Side-chain choices for a nanobody against a DUF1893 protein

How can a binder grip a strip of small, oily side chains flanked by charged loops? That is the problem posed by this site on a DUF1893 domain-containing protein from Bacillota, where leucine, alanine and valine on the strands lie near arginines and acidic residues. None of these binders has been made or tested, so all structures and binding effects are computed predictions.

The target sequence is: MNKDLEQAKALLENNEEYTCAACRAGESFASEEHGVRPLMRWLNEGTDLSGASAADRIVGKAAAFLYVLLGVRTVYAPLMSVPARETLCAHGIEAIADAVVPAIRNRTDTGFCPMESAVWDISDPHEAKAALERKISEMMAKK

The starting nanobody (VHH) is: EVQLVESGGGVVQPGGSLRLSCVASRITGSLYYMAWYRQTPGNQRDWLATIIGDGSTYYADSVKGRFTVSRDNAKNTVYLQMNSLRPEDTALYYCRDNIRGYWGQGTLVTVSS

The two are predicted to dock like this:
């Protein structure tokens, strides 16, 4: 039984405002931010999630790459894409999902999420982070 | 906020059928990523079925072939058709909006032998 994962899942399930949570040997991390923002913030701030177990509402390829860079050992999500599962598994991370779907689409189901499009053809986690940073900057500049 | 209300639970004999409903109110979008879970006392919620935006459905092995999830967007409702019920299906059944993270309050299903 993975105690850290069970604790992270409980945080996510018992707090409707949380979009993701992670636990590492008694330390808990959680966020209400949407998309890849909490993961990017943790990476940029140097938050130590090495060996943590994470629970997330939805994990696409973009989030999977960021979990790889964060060094987590296990990721659970109710909804995970095929490319996300492949990315996690290719980097030795246990991927657990309720439903595995071909792709994560936008909230209106009219196309792919912009972050998923930015990393669709990438296989290197550091290249993926750079592509996500460029995409985020591009979206902010258009405001 | 989104409110999810489950109904249709009850007492049924083994081998029987029930149809659960999950009605969503105050939705500002579609019911694109909806799921059903169940919970027995002292345990975590177990995932059963998911329906996504294009109508594709996914099932846990324990219910595949017996349970069917469907959606009626005109009524903002998701259904779980449960056939060939077994005593181990006795549980509190929840629907969940997987995008927004909301849970319903649950509807009790009892399969008495």
């Amino acid at each position: 039984m993975n105690k850290d994962l069970e604790q992270a899942k409980a945080l996510l399930e018992n707090n409707e405002e949380y979009t993701c949570a992670a636990c590492r040997a008694g330390e808990s991390f959680a966020s209400e931010e949407h998309g890849v923002r909490p993961l990017m913030r943790w990476l940029n701030e140097g938050t130590d999630l090495s060996g943590a177990s994470a629970a997330d509402r939805i994990v696409g390829k973009a989030a999977a790459f960021l979990y790889v860079l964060l060094g987590v050992r296990t990721v659970y999500a109710p909804l995970m894409s095929v490319p996300a599962r492949e990315t996690l598994c290719a980097h030795g991370i246990e991927a657990i999902a309720d439903a595995v779907v071909p792709a994560i689409r936008n909230r209106t189901d009219t196309g792919f999420c912009p972050m998923e499009s930015a990393v669709w053809d990438i296989s290197d986690p550091h290249e993926a982070k750079a592509a996500l940073e460029r995409k985020i900057s591009e979206m902010m500049a258009k405001k | 906020e989104v409110q999810l209300v489950e109904s249709g639970g009850g007492v049924v004999q083994p081998g029987g059928s029930l149809r659960l409903s999950c009605v969503a109110s105050r939705i500002t979008g579609s019911l694109y990523y909806m799921a059903w879970y169940r919970q027995t006392p002292g345990n975590q919620r177990d995932w059963l079925a998911t329906i996504i935006g294009d109508g594709s459905t996914y099932y846990a092995d324990s219910v595949k072939g017996r349970f069917t999830v469907s959606r009626d967007n005109a009524k903002n409702t998701v259904y779980l058709q449960m056939n060939s019920l077994r005593p181990e299906d006795t549980a509190l059944y929840y629907c969940r909006d997987n995008i927004r993270g909301y849970w319903g309050q649950g509807t009790l299903v009892t399969v008495s032998s």

Residues are numbered sequentially along each chain, not by an antibody scheme. At the start, the binder's CDR1 meets target Leu79 and the loop from Arg107 to Asp109, CDR2 covers Ala99 and Val101, and the CDR3 backbone hydrogen-bonds to Arg57. The framework reaches target Glu13, Asp98 and Ala99. Each round edits the incumbent, the best design so far, and is judged against it.

1. Would Y33F, R100S and Y102H be a step backward for this binder? Yes, predicted binding worsens, and the starting design stays. In the incumbent, binder Tyr33 rests on target Leu79, while binder Tyr102 grazes Glu16. Binder Arg100 hydrogen-bonds through its backbone to target Arg57 and sits near the similarly charged Arg107. Serine removes that positive charge, but the variant cannot be placed reliably on the target, so the contacts do not explain the loss.

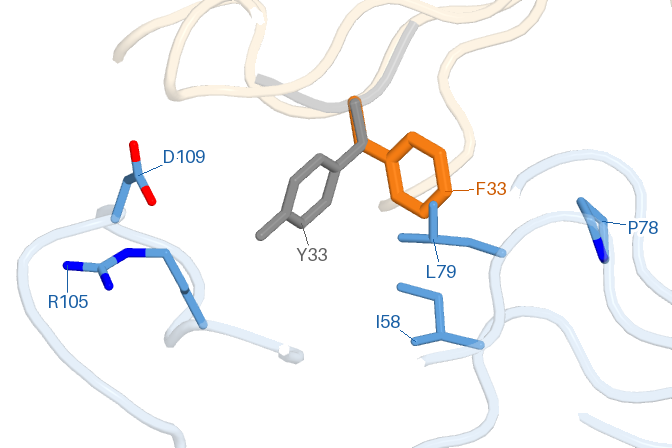
Y33F overlaid on the earlier pose, with the old side chain gray, the new one orange, and target residues including Ile58, Leu79 and Arg105 blue. Throughout, dashed lines are the polar contacts of just the one model drawn; only those that persist from model to model count as bonds in the text.

2. Does the variant with Y33F, Y58L and N98E enhance binding to the target? No, it is predicted to reduce binding and is set aside. The binder loses the Tyr33 hydroxyl and the Tyr58 ring that covers target Ala99 and Val101. It also gains a charge where its Asn98 skims target Arg57, Ile58 and Pro78. No dependable arrangement of the complex emerges, and the three effects cannot be separated.

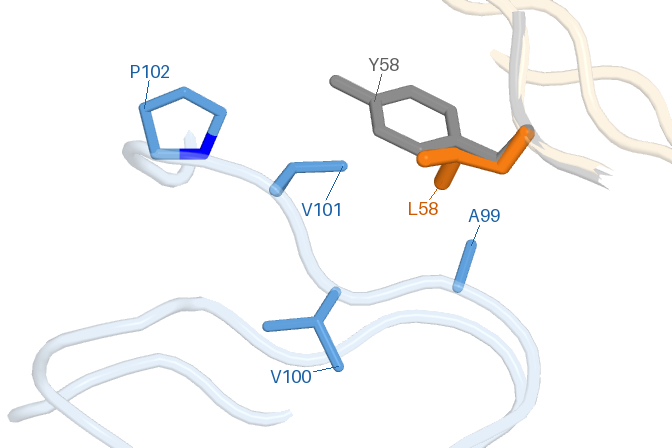
Y58L overlaid on the earlier pose, beside target Ala99 through Pro102.

3. Is binding impaired by Y32L, I52L and I99L? Not at all; predicted binding is greatly enhanced, and this variant becomes the incumbent. In CDR1, Leu32 still lies against target Arg107 and Asp109, although the tyrosine's packing and hydrogen bond with Thr108 are gone. Binder Leu52 keeps the contact with target Val101, and binder Leu99 keeps its backbone hydrogen bond to Arg57. Elsewhere, the backbone of binder Trp103 gains a hydrogen bond to target Glu16. The leucines may let the whole binder settle better, but none can be credited individually.

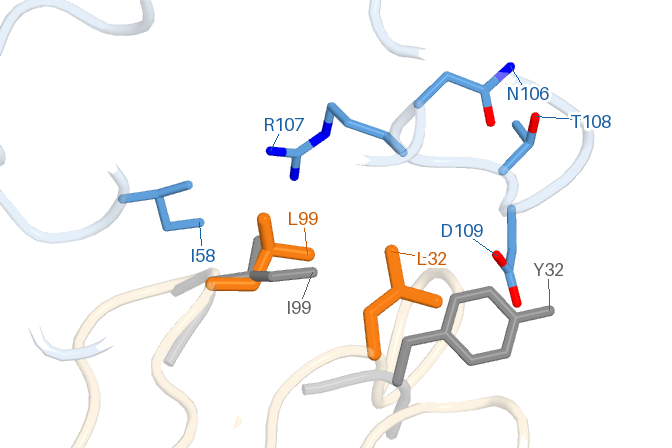
Y32L and I99L with target Ile58 and the loop from Asn106 to Asp109.

4. How is the thermodynamic favourability of binding affected by R96T, L99A and R100L? It is predicted to go down, so the incumbent stands. Removing two CDR3 arginines should ease repulsion from target Arg57 and Arg107. Yet binder Thr96 finds no lasting partner, Ala99 and Leu100 lack their predecessors' backbone hydrogen bonds to target Arg57, and binder Trp103 loses its bonds to Glu13 and Glu16. These losses plausibly outweigh any electrostatic relief.

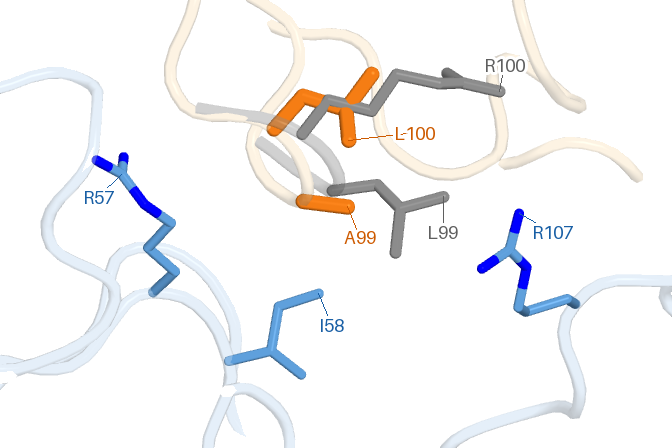
L99A and R100L near target Arg57, Ile58 and Arg107.

5. Would Y58M set this binder back? Yes, modelled binding worsens sharply, and the tyrosine stays. In CDR2, Tyr58 spans target Ala99 and Val101, whereas methionine retains only Ala99. A broad, rigid ring probably covers these small strand side chains better than a flexible chain can.

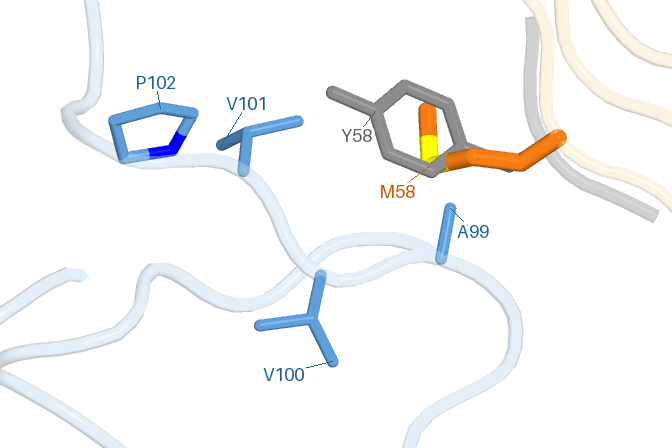
Y58M against target Ala99, Val100, Val101 and Pro102.

6. Does the variant carrying Y33G, L52I and Y58K bind the target better? No, computed binding is much reduced, and the edits are dropped. The incumbent's Tyr33 lies against target Ile58 and Leu79 and hydrogen-bonds to the backbone of Arg105. Glycine removes that side chain, isoleucine restores the starting residue beside target Val101, and lysine brings charge to a nonpolar patch. The first and last seem the likelier costs, though the variant has no trustworthy bound structure to confirm this.

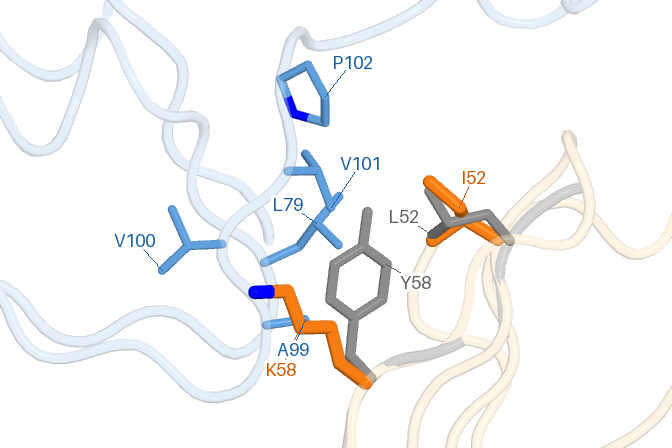
Y58K and L52I overlaid on the earlier pose, near target Leu79, Ala99 and Val101.

7. Is binding impaired by G101Y? Yes, it is predicted to be severely impaired, so glycine is kept. Gly101 in CDR3 only brushes target Glu16 and Arg57. Tyrosine presses against target Leu12, Glu13, Arg57 and Pro78 and hydrogen-bonds to the Asp56 backbone. However, the binder shifts, and its Trp103 loses the hydrogen bonds to target Glu13 and Glu16. The ring seems to win local contacts by displacing a better overall fit.

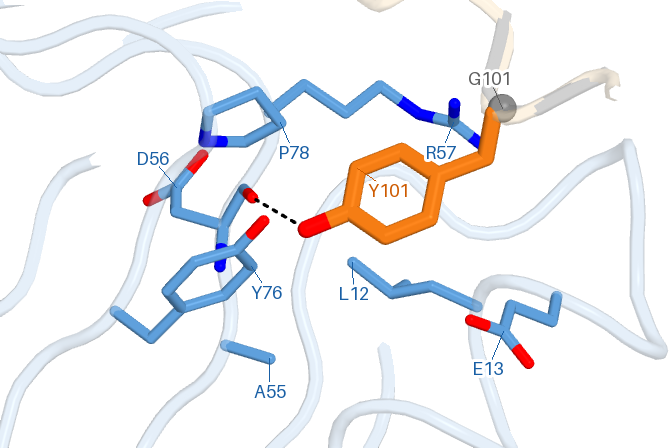
G101Y, with the old binder overlaid on the new pose, among target Leu12, Glu13, Asp56, Arg57 and Pro78.

8. What happens to the favourability of binding with L32P, Y33F and G101K? It falls steeply in the prediction, leaving the incumbent in place. Proline constrains CDR1 where Leu32 meets target Arg107 and Asp109, phenylalanine lacks the hydroxyl that can bond to target Arg105, and lysine adds bulk and positive charge near target Arg57. Any of these could hurt, but how the variant would sit is uncertain.

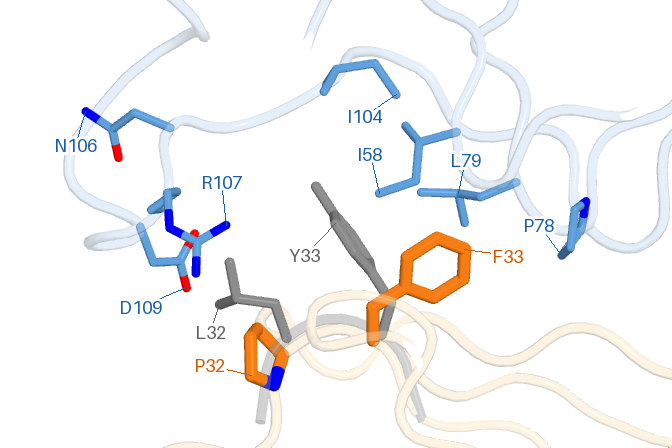
Y33F and L32P overlaid on the earlier pose, near target Ile58, Leu79, Arg107 and Asp109.

9. Would N98W be a step backward? Yes, a large one in predicted binding, and asparagine remains. Tryptophan turns a light CDR3 contact into packing against target Pro78, Leu79 and Ala99, and binder Asp54 gains a salt bridge to target Arg105. Meanwhile, binder Thr50 and Tyr58 lose hold of target Ala99, and binder Trp103 loses its bond to the Glu13 backbone. The bulky indole appears to compete with neighbours that already cover this strand.

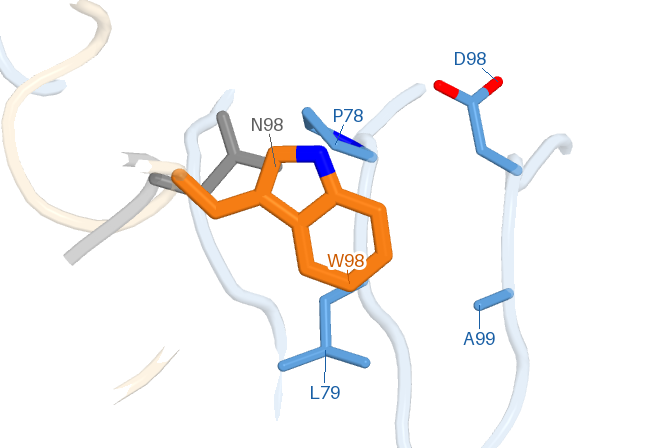
N98W beside target Pro78, Leu79, Asp98 and Ala99.

10. Does the T50K variant enhance binding? No, it is expected to reduce binding greatly and is discarded. Thr50 in CDR2 sits against target Ala99, while the lysine variant yields no reliable placement. A long, charged side chain probably suits this nonpolar spot poorly, since burying a charge without a partner is costly.

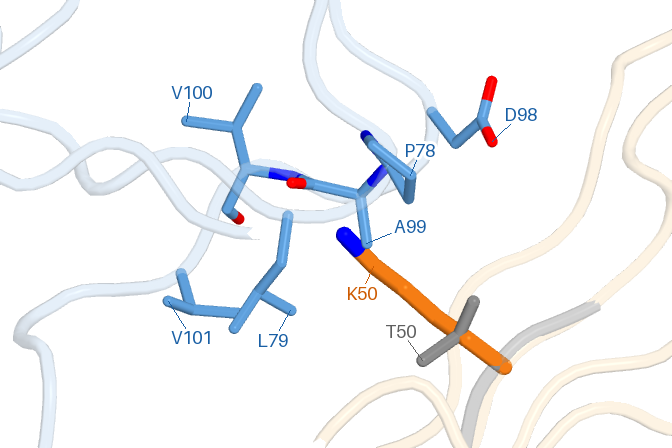
T50K overlaid on the earlier pose, near target Leu79, Asp98, Ala99 and Val101.

11. Is binding impaired by L32D, Y33F and N98G? Yes, heavily so in the prediction, and the incumbent is unchanged. Binder Asp32 might attract target Arg107, but it could also repel Asp109. The other edits remove the binder's Tyr33 hydroxyl and may loosen CDR3 near target Pro78. With the bound geometry unresolved, these remain possibilities.

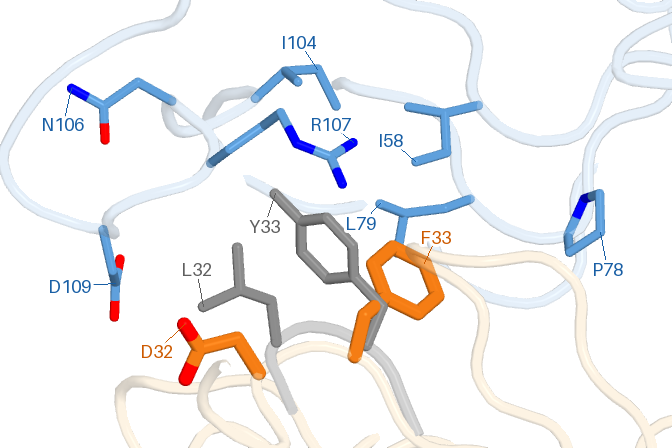
Y33F and L32D overlaid on the earlier pose, near target Ile58, Leu79, Arg107 and Asp109.

12. How do G53Y, R96Y and L99Y affect the favourability of binding? It is computed to go down, and none is carried forward. Binder Tyr53 reaches target Asp109, binder Tyr96 trades a like-charge approach to Arg57 for contact with Pro78, and binder Tyr99 preserves the backbone bond to Arg57. The binder's Asn98 also gains a bond to the target's Arg57 backbone, but its Leu32 leaves Asp109 and its Trp103 loses the Glu13 bond. Accommodating the rings may cost more than they contribute.

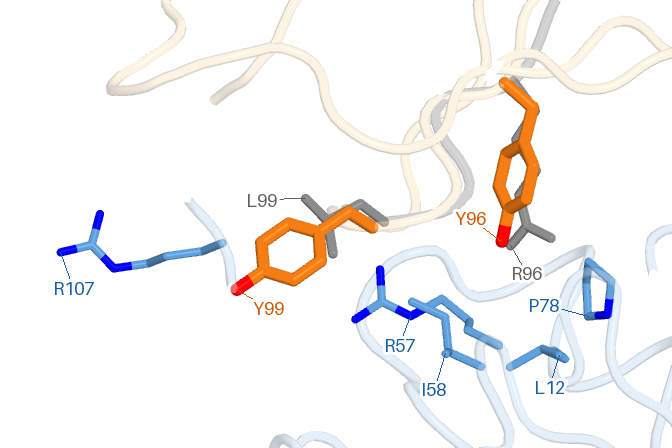
L99Y and R96Y with target Leu12, Arg57, Ile58, Pro78 and Arg107.

13. Would T50M, Y58W and N98M move this binder backward? Yes, modelled binding worsens, so the incumbent holds. Both methionines reach target Leu79, and binder Trp58 covers target Val101 and Pro102, but binder positions 50 and 58 no longer rest on Ala99. Binder Leu52 also leaves target Val101, and the backbones of binder Leu99 and Arg100 release Arg57. Together, the larger side chains seem to disturb the seating of both CDR2 and CDR3.

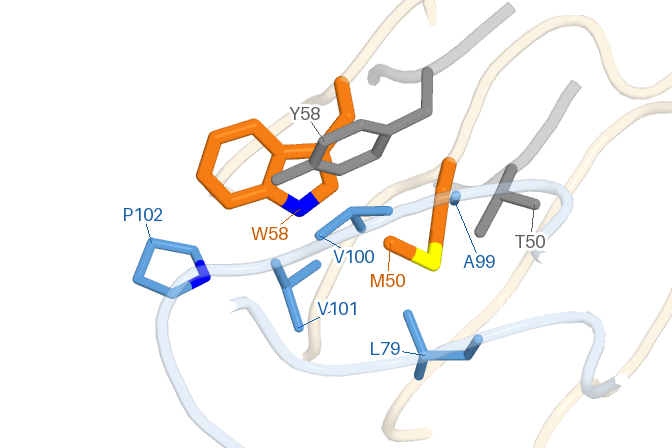
Y58W and T50M beside target Leu79 and Ala99 through Pro102.

14. Does the Y33R variant strengthen binding? No, predicted binding is far weaker, and tyrosine is retained. In CDR1, Tyr33 offers a ring to target Ile58 and Leu79 and a hydrogen bond to the Arg105 backbone. Arginine can donate hydrogen bonds too, but its charged, flexible chain is probably a poor substitute against those oily residues. The variant has no convincing docked position.

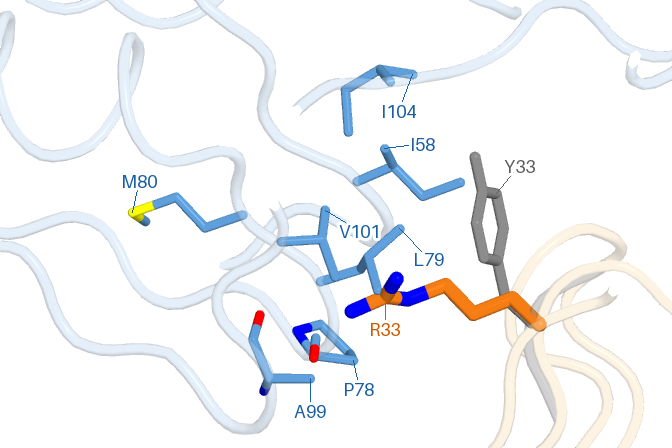
Y33R overlaid on the earlier pose, near target Ile58, Pro78, Leu79 and Ile104.

15. Is binding impaired by Y102N? Not at all; it is predicted to be enhanced, and the variant becomes the incumbent. At this CDR3 position, tyrosine and asparagine alike make only glancing contact with target Glu16. The new side chain is smaller and more polar, but the contacts do not explain the gain.

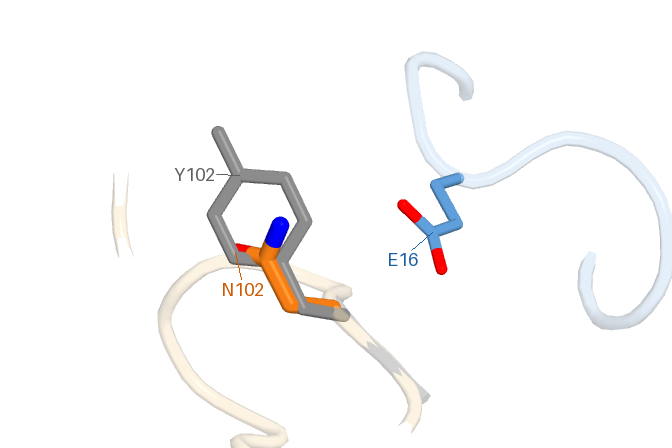
Y102N beside target Glu16.

The best design overall carries Y32L, I52L, I99L and Y102N. It has a confidently modelled interface and is predicted to bind far better than the start.

Its sequence is: EVQLVESGGGVVQPGGSLRLSCVASRITGSLLYMAWYRQTPGNQRDWLATILGDGSTYYADSVKGRFTVSRDNAKNTVYLQMNSLRPEDTALYYCRDNLRGNWGQGTLVTVSS

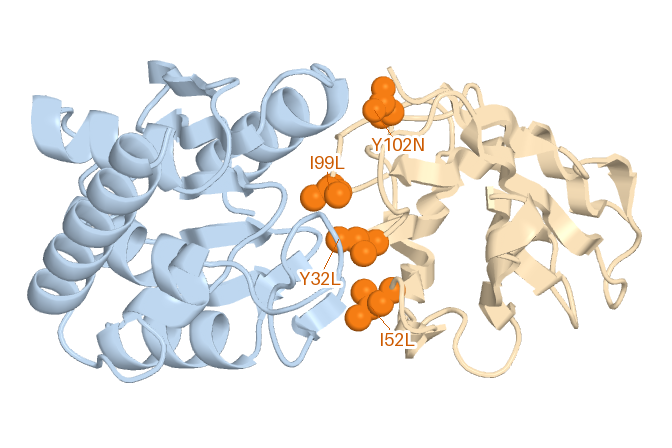
The whole final complex, with the target pale blue, the binder pale orange and the side chains that differ from the start as orange spheres.

What does this target want from a binder? The predictions favour tyrosine at binder position 33, joining target Ile58 and Leu79 to the Arg105 backbone, and at position 58, spanning target Ala99 and Val101. They also favour a compact, uncharged threonine at binder position 50. Leucines at binder positions 32, 52 and 99 are favoured as a set, lying against target Val101 and the Arg107 loop. Around this core, the backbones of binder Leu99 and Arg100 hold target Arg57, framework Tyr37 and Trp47 meet target Asp98, and framework Trp103 bonds to target Glu13 and Glu16. Those framework residues are never edited, so their importance is inferred from contacts.

Where CDR3 touches lightly, the predictions favour modest side chains: Asn98, Gly101 and Asn102. They disfavour large rings at binder positions 98 and 101 and long, positive side chains at 33 and 50. Added contacts or relief of charge repulsion bring no predicted benefit here when they come at the expense of the packing on target Ala99 or the hydrogen bonds to target Arg57, Glu13 and Glu16.